Q: What chemical problem does this site on the nucleoside diphosphate kinase regulator from an unclassified Brevundimonas pose?

A: Its strands and loops mix small nonpolar patches and exposed backbone with charged glutamates and arginines. A binder has to cover the former while leaving the charges solvated or paired.

Q: The target sequence is: MSPRPKIYIGAADHDRLSRLVGDMPGAGVAGLLQQELDRAVVEPEGRPARGAPLYRWLHYVDGRSETPRRIQIVMPQDADIDAGKVSILSHVGAGLIGLAEGRTIAWTDPSGAERRLTLVRIEEPEDG

The starting binder, a nanobody, is: EVQLVESGGGLVQAGGSLRLSCVASGIIRPLKLGAWYRQPPGNERDWVATIVKSYGYIADSVKGRFTVSRDNAKNTLYLQMNSLEPEDTATYYCWDYGSQIWGQGTLVTVSS

A model of the two together, with the target as the first chain:
């Protein structure tokens, strides 16, 4: 099992994600997200993001895919797969949160297969 | 067995250019998803660029000065480095995401 890279999560995101998973069972995707939040480097507000934040457009590659996908990680109530908005309570969302550009996160899915995601771009914030 | 061999490093004056190459041998499919990293002296290895298919992604610190490309016929990944600065001094490594193999690295030294 490869070592997991450091992840970087802003304080506001860390707080709301911790509240989200605090009442959930410690298994499955929620368990994965709990583990990631426990090890995350929490960054102060107002800093440029070093890791993939919530509600930012991201580009990532899954395994050995030749085509990057463009998604935004959102809170579960804002999920909309057709619009590219992926719930934080998905393996993609929980895997990519806080990941730095160029880094790969790996985990073993419930079937025992290794899954790998590589983050290749955190887009600039959109105008407000 | 997959091996990655970087070349093109050397000593260059600030403002100069270098083109690094990474040739994959053994398996024909290496570098389908490939990357360049660099390790400045005494520092951690930093991501520089990733290429997948025809899509190139460049780290913000070198955006506008570096570009990444691939020649599928030669199974070669390139890093074009322009407007080099002393802070670009590092050992540059090629990485193949699929096989998870590093090259041995090529040293780039940028003198002021």
């Amino acid at each position: 099992m490869s070592p997991r890279p450091k992840i970087y999560i802003g304080a506001a995101d860390h707080d709301r994600l911790s509240r989200l998973v605090g009442d959930m069972p410690g298994a499955g995707v929620a368990g994965l997200l709990q583990q990631e939040l426990d090890r995350a480097v929490v960054e102060p507000e107002g800093r440029p993001a070093r890791g993939a934040p919530l509600y930012r457009w991201l580009h990532y590659v899954d395994g050995r895919s030749e085509t990057p996908r463009r998604i935004q990680i959102v809170m579960p109530q804002d999920a909309d797969i057709d619009a590219g908005k992926v719930s934080i309570l998905s393996h993609v969302g929980a895997g990519l949160i806080g990941l730095a550009e160029g880094r790969t996160i790996a985990w073993t899915d419930p079937s025992g297969a290794e899954r790998r995601l590589t983050l290749v771009r955190i887009e600039e914030p959109e105008d407000g | 067995e997959v091996q990655l061999v970087e070349s093109g490093g050397g000593l260059v004056q600030a403002g100069g250019s270098l083109r690094l190459s990474c040739v994959a041998s053994g398996i024909i499919r290496p570098l389908k998803l490939g990357a360049w990293y660099r390790q400045p002296p005494g520092n951690e290895r930093d991501w520089v660029a990733t290429i997948v298919k025809s899509y190139g992604y460049i780290a913000d610190s070198v955006k506008g000065r570096f570009t990444v490309s691939r020649d599928n016929a030669k199974n070669t990944l390139y890093l074009q480095m322009n407007s080099l600065e002393p802070e670009d001094t590092a050992t540059y490594y090629c990485w193949d995401y699929g096989s998870q193999i590093w090259g041995q690295g090529t040293l780039v030294t940028v003198s002021s």

How do they meet?

A: Every structure and binding outcome here is a prediction from a modelled interface, not a measurement. Numbering runs sequentially along each chain, without an antibody scheme.

In the binder's CDR1, Lys32 forms a salt bridge with target Glu66, and Leu33 rests against target Val61. CDR2 covers the region around target Pro68 and Val120. Binder Tyr37 and Tyr97 hydrogen-bond to the backbone of target Gly102, and binder Gln100 to target Arg116. Each design is made from and compared with the reference, the best so far, which is initially this nanobody.

Q: If binder Tyr57 to Phe were adopted, would it be worth keeping?

A: No, predicted binding declines. Tyr57, in CDR2, lies against target His59, Pro68, Val120 and Arg121. Phe keeps the ring, which suggests that the hydroxyl matters beside those polar residues, but the design has no reliable pose from which to read new contacts.

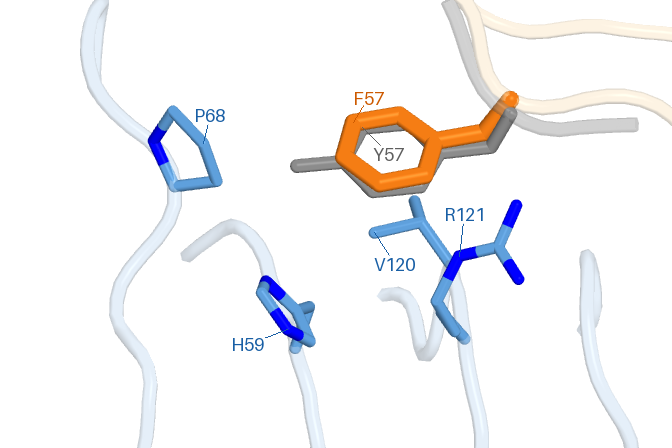
Tyr57 to Phe beside target His59, Pro68, Val120 and Arg121, with the old side chain gray, the new one orange and target residues blue. In every panel, a dashed line is a polar contact in that particular model; only those that persist from model to model count as bonds in the text.

Q: Which direction does binding move with Gly98 to Arg?

A: Downward, in the prediction. Gly98, in CDR3, only grazes target Arg116. Where the new arginine sits is uncertain, but it may bring unwelcome bulk and positive charge near that target residue.

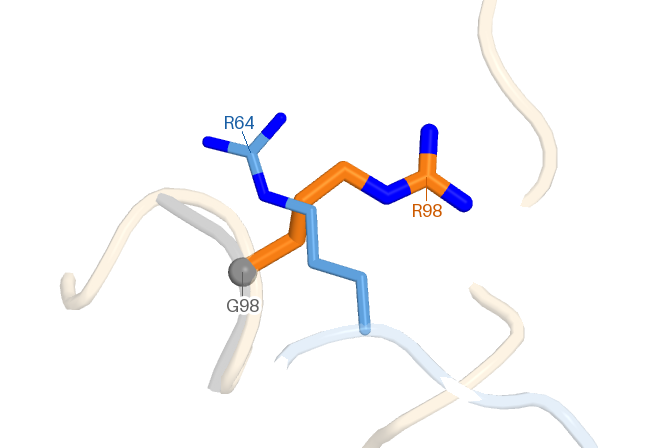
Gly98 to Arg, laid onto the reference pose, with target Arg64.

Q: True or false: Lys53 to Asn with Tyr57 to Pro would cost some binding.

A: True, and the predicted loss is large. Binder Lys53 lies against target Glu66, and Asn is shorter and uncharged. Proline removes the ring covering target Pro68 and Val120 and constrains the CDR2 backbone. With no dependable pose, the blame cannot be divided.

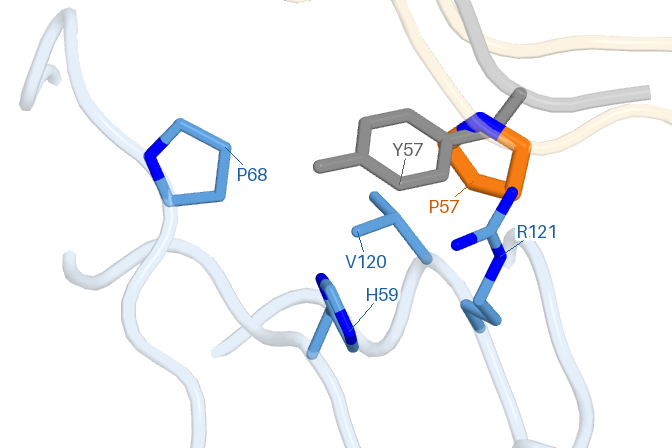
Tyr57 to Pro, laid onto the reference pose, with target His59, Pro68, Val120 and Arg121.

Q: Does binding survive Val52 to Ile intact?

A: No, it is predicted to weaken sharply. Val52, in CDR2, nestles against target Glu66 and Pro68. Ile adds just one carbon, so the space may be tight, although the resulting complex is too uncertain to show a clash.

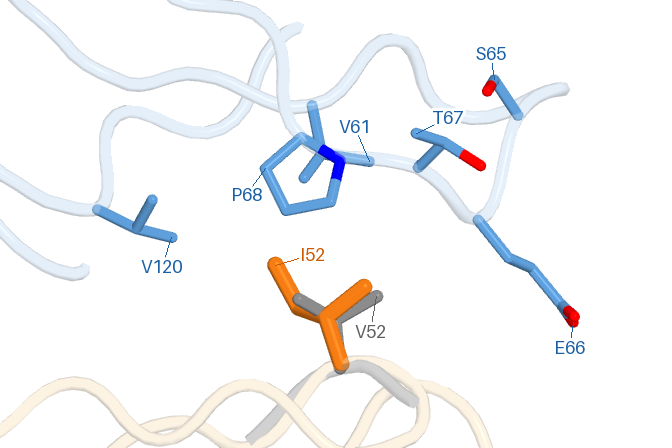
Val52 to Ile among target Val61, Glu66, Pro68 and Val120.

Q: Would Tyr57 to Ile be worth keeping?

A: No, computed binding falls steeply, and no clear pose emerges. Ile is hydrophobic, but its short, branched shape probably cannot span target Pro68, Val120 and Arg121 as the flat ring does.

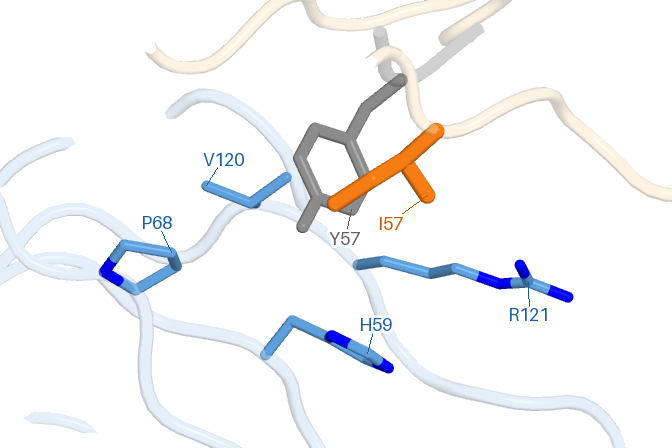
Tyr57 to Ile with target His59, Pro68, Val120 and Arg121.

Q: Which way does binding move with Tyr55 to Gln?

A: Far downward, by prediction. Tyr55, in CDR2, rests on target Pro68, and aromatic faces pair well with proline rings. Gln's contacts are unresolved, but a flexible amide is plausibly a poor replacement for that face.

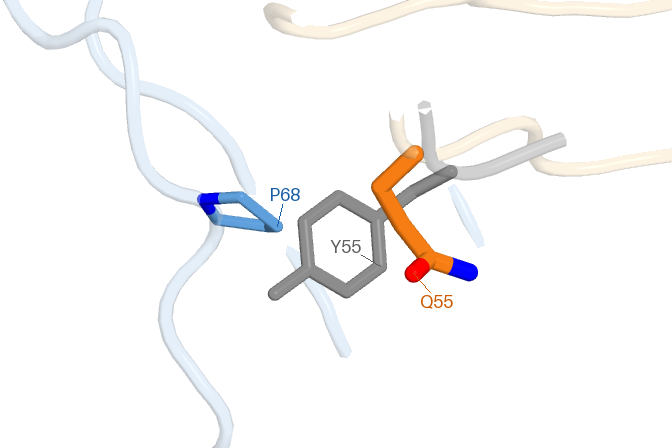
Tyr55 to Gln beside target Pro68.

Q: True or false: Tyr55 to Val with Tyr57 to Glu would cost binding.

A: True, much of the predicted binding is lost. Both rings on target Pro68 disappear, and the binder has no trustworthy placement. Glu could in principle pair with target Arg121, but it also brings a charge to the nonpolar patch.

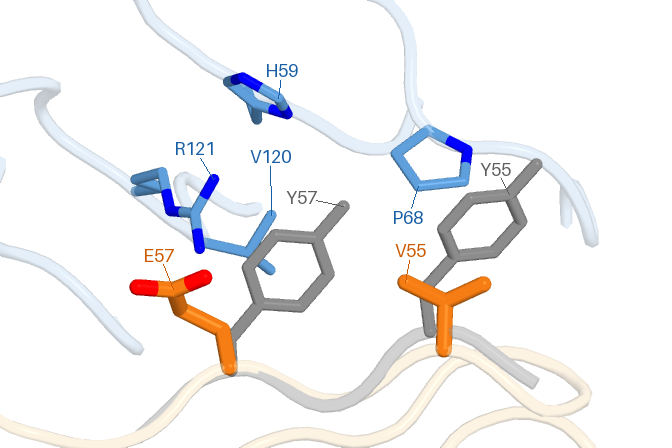
Tyr55 to Val and Tyr57 to Glu, laid onto the reference pose, with target His59, Pro68, Val120 and Arg121.

Q: Does binding come through Tyr97 to Trp intact?

A: No, modelled binding weakens. Tyr97, in CDR3, hydrogen-bonds to the backbone of target Gly102 and leans on target Thr118. Trp is larger and lacks the hydroxyl, so it probably cannot reproduce that bond, though its position is uncertain.

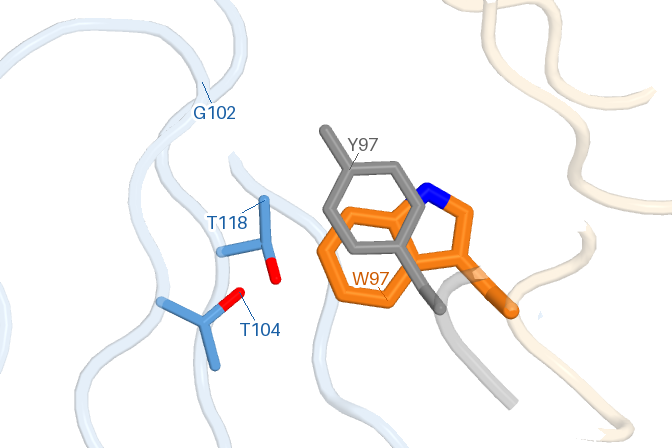
Tyr97 to Trp with target Gly102, Thr104 and Thr118.

Q: If Gly98 to Phe were adopted, would it be worth keeping?

A: No, predicted binding drops heavily. A rigid ring replaces a glycine that only brushes target Arg116. Crowding or a distorted CDR3 could be responsible, but there is no reliable pose to distinguish them.

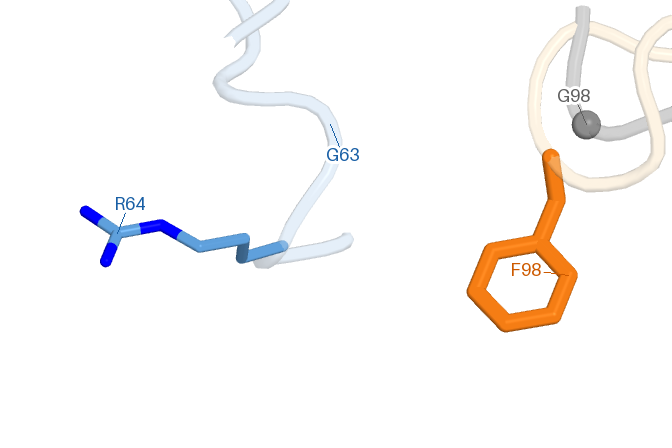
Gly98 to Phe with target Gly63 and Arg64.

Q: Where does Gly98 to Leu take binding?

A: Steeply downward in the model, again without a settled pose. Taken with Phe, this suggests that hydrophobic bulk does not suit the polar surroundings near target Arg116.

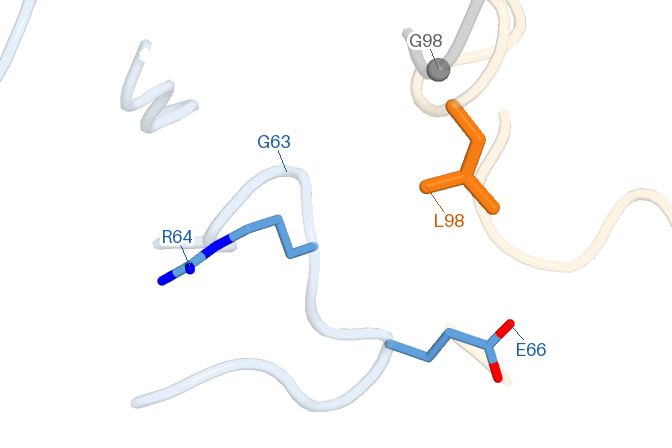
Gly98 to Leu with target Gly63, Arg64 and Glu66.

Q: True or false: Tyr57 to Leu would cost binding.

A: True, a great deal is predicted to go. Leu's contacts cannot be assigned, but like Ile it fares worse than Phe, which suggests that the patch around target Pro68 and Val120 prefers an aromatic surface.

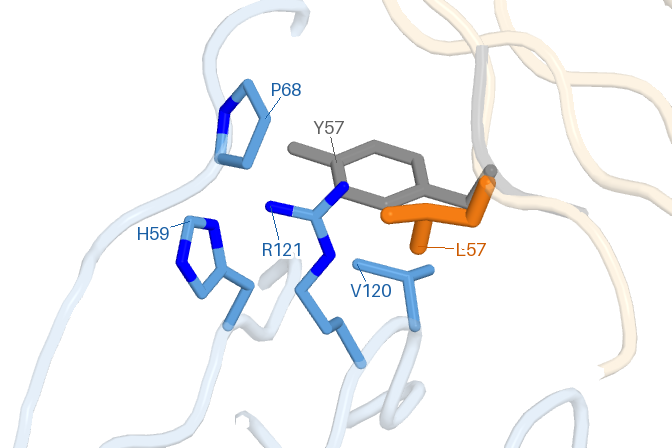
Tyr57 to Leu, laid onto the reference pose, with target His59, Pro68, Val120 and Arg121.

Q: Does binding survive Ile58 to Val with Gly98 to Gln?

A: Yes, and it is predicted to improve. Binder position 58, in CDR2, makes no steady target contact with either side chain. Gln98 hydrogen-bonds through its own backbone to target Arg116, which glycine hardly reaches. That bond may explain the gain, but neither substitution is tested alone.

Both carry forward in the new reference. There, binder Leu33 only grazes target Val61 and Thr118, and binder Gln100 rests against target Arg116 without its earlier hydrogen bond.

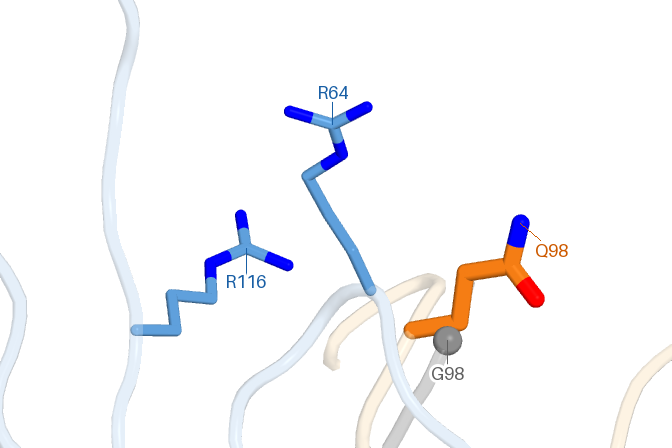
Gly98 to Gln with target Arg64 and Arg116.

Q: Would Leu33 to Phe with Gln100 to Glu be worth keeping?

A: No, predicted binding declines sharply. Phe enlarges the CDR1 side chain facing target Val61 and Thr118, while Glu adds a CDR3 charge beside target Arg116. A salt bridge might seem likely, but no dependable pose supports one, and this pair alone cannot show which substitution hurts.

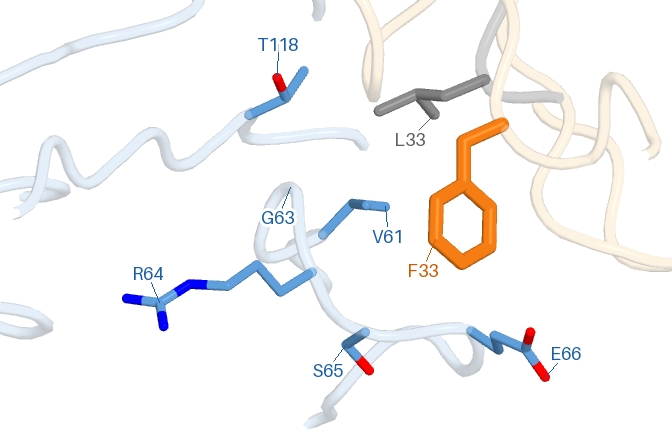
Leu33 to Phe with target Val61, Glu66 and Thr118.

Q: Which direction does binding move with Tyr55 to Glu and Gln98 to Asn?

A: Far downward, as computed. Glu replaces the ring on target Pro68 with a charge, and Asn shortens the residue whose backbone bonds to target Arg116. The new contacts are unknown, though the earlier loss at position 55 makes the missing ring a suspect.

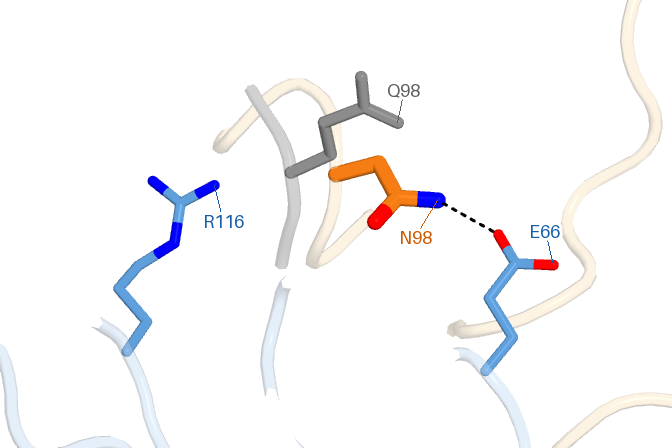
Gln98 to Asn with target Glu66 and Arg116.

Q: True or false: Leu33 to Tyr with Tyr57 to Phe would cost binding.

A: True, the expected loss is large, and no clear pose remains. Removing the hydroxyl at binder position 57 is already unfavorable in the starting design. Adding one near the nonpolar target Val61 may compound that, but Tyr33 is not tested separately.

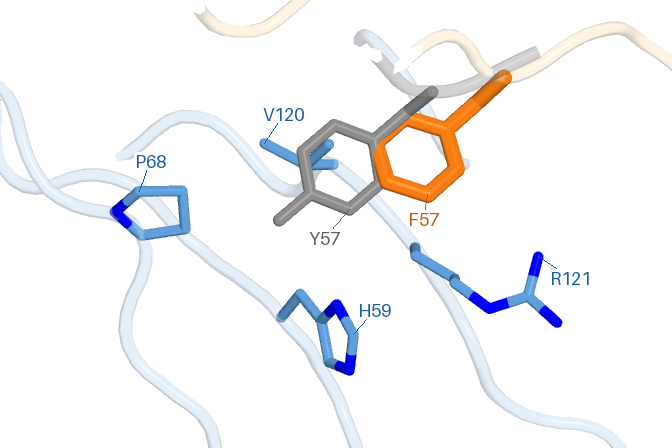
Tyr57 to Phe with target His59, Pro68, Val120 and Arg121.

Q: Does binding stay intact through Tyr55 to Glu with Gln100 to Gly?

A: No, it weakens greatly in the prediction. The binder gives up both the ring on target Pro68 and the side chain against target Arg116. Either loss could matter, and the uncertain pose cannot separate them.

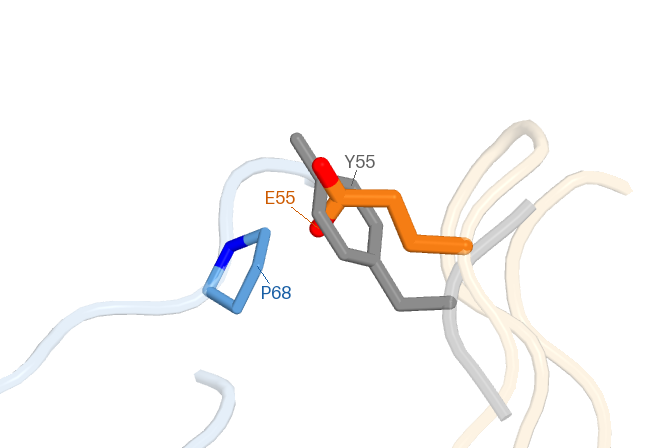
Tyr55 to Glu beside target Pro68.

Q: If Leu33 to Trp and Tyr57 to Val were adopted, would they be worth keeping?

A: No, modelled binding declines, and the binder shifts. Trp33 reaches much more than Leu, lying against target Asp62, Thr104, Arg116, Leu117 and Thr118 and hydrogen-bonding to both threonines. Val57 leaves the tyrosine's patch for target Gly102.

Binder Tyr37 trades its bond to target Gly102 for contact with target Pro3, and binder Thr50 leaves target Val120 to bond with that glycine's backbone. Binder Trp47 gains target Arg103, while binder Lys32 stops resting against target Glu66. The new contacts apparently do not repay the lost ones.

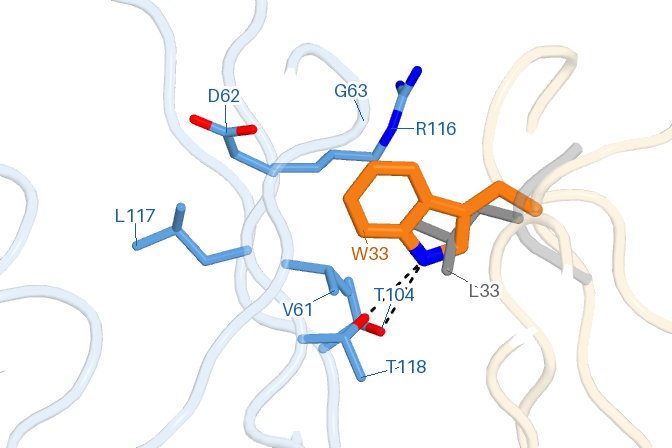
Leu33 to Trp, with the old binder laid onto the new pose, among target Val61, Asp62, Thr104, Arg116, Leu117 and Thr118.

Q: Which way does binding move with Leu33 to Phe alone?

A: Strongly upward in the prediction, so this becomes the reference. Phe33 sits firmly against target Val61 and Thr118, which Leu only skims, so the ring probably fills a gap. Binder Lys32 loses its close packing with target Glu66 but keeps the salt bridge.

The earlier design with Phe33 and Glu100 differs from this one only at position 100, which pins its predicted loss on Glu100. The contacts do not explain why.

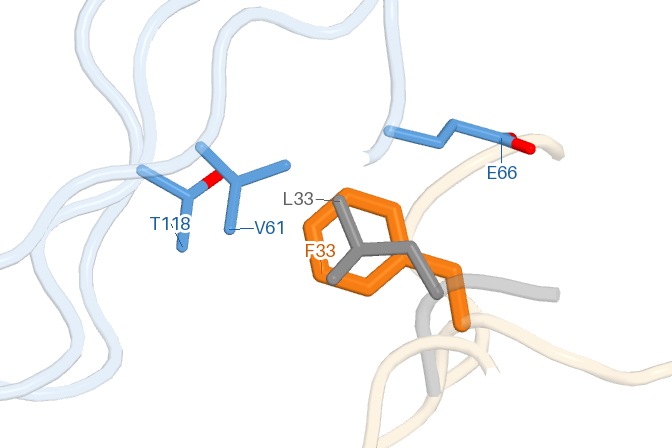
Leu33 to Phe with target Val61, Glu66 and Thr118.

Q: Which design is best overall?

A: The one carrying Leu33 to Phe, Ile58 to Val and Gly98 to Gln. It has a confidently modelled interface and is predicted to bind far better than the start. Its sequence is: EVQLVESGGGLVQAGGSLRLSCVASGIIRPLKFGAWYRQPPGNERDWVATIVKSYGYVADSVKGRFTVSRDNAKNTLYLQMNSLEPEDTATYYCWDYQSQIWGQGTLVTVSS

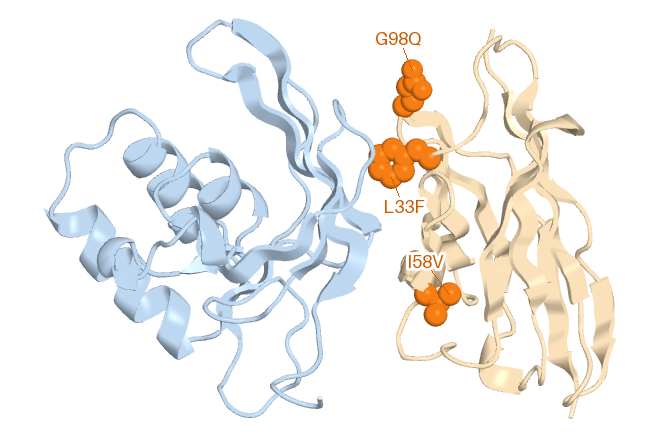
The whole final complex, with the target pale blue, the binder pale orange and the side chains that differ from the start as orange spheres.

Q: What does this target want from a binder?

A: The predictions favor aromatic rings on its small nonpolar patches: binder Phe33 on target Val61 and Thr118, Tyr55 on target Pro68, and Tyr57 across target Pro68, Val120 and Arg121, with a compact Val52 alongside. They also favor binder Tyr97 bonding to the backbone of target Gly102, and a neutral Gln100 against target Arg116. Binder Gln98 and Val58 are favored as a pair, though the Gln98 bond is not among the final design's main contacts. Binder Lys32, Tyr37, Trp47 and Thr50 also contact the target, but their alternatives are untested.

The predictions argue against replacing the tyrosines at binder positions 55, 57 and 97, enlarging Val52 to Ile, putting Arg, Phe or Leu at 98, or putting Glu at 100, even with a target arginine nearby.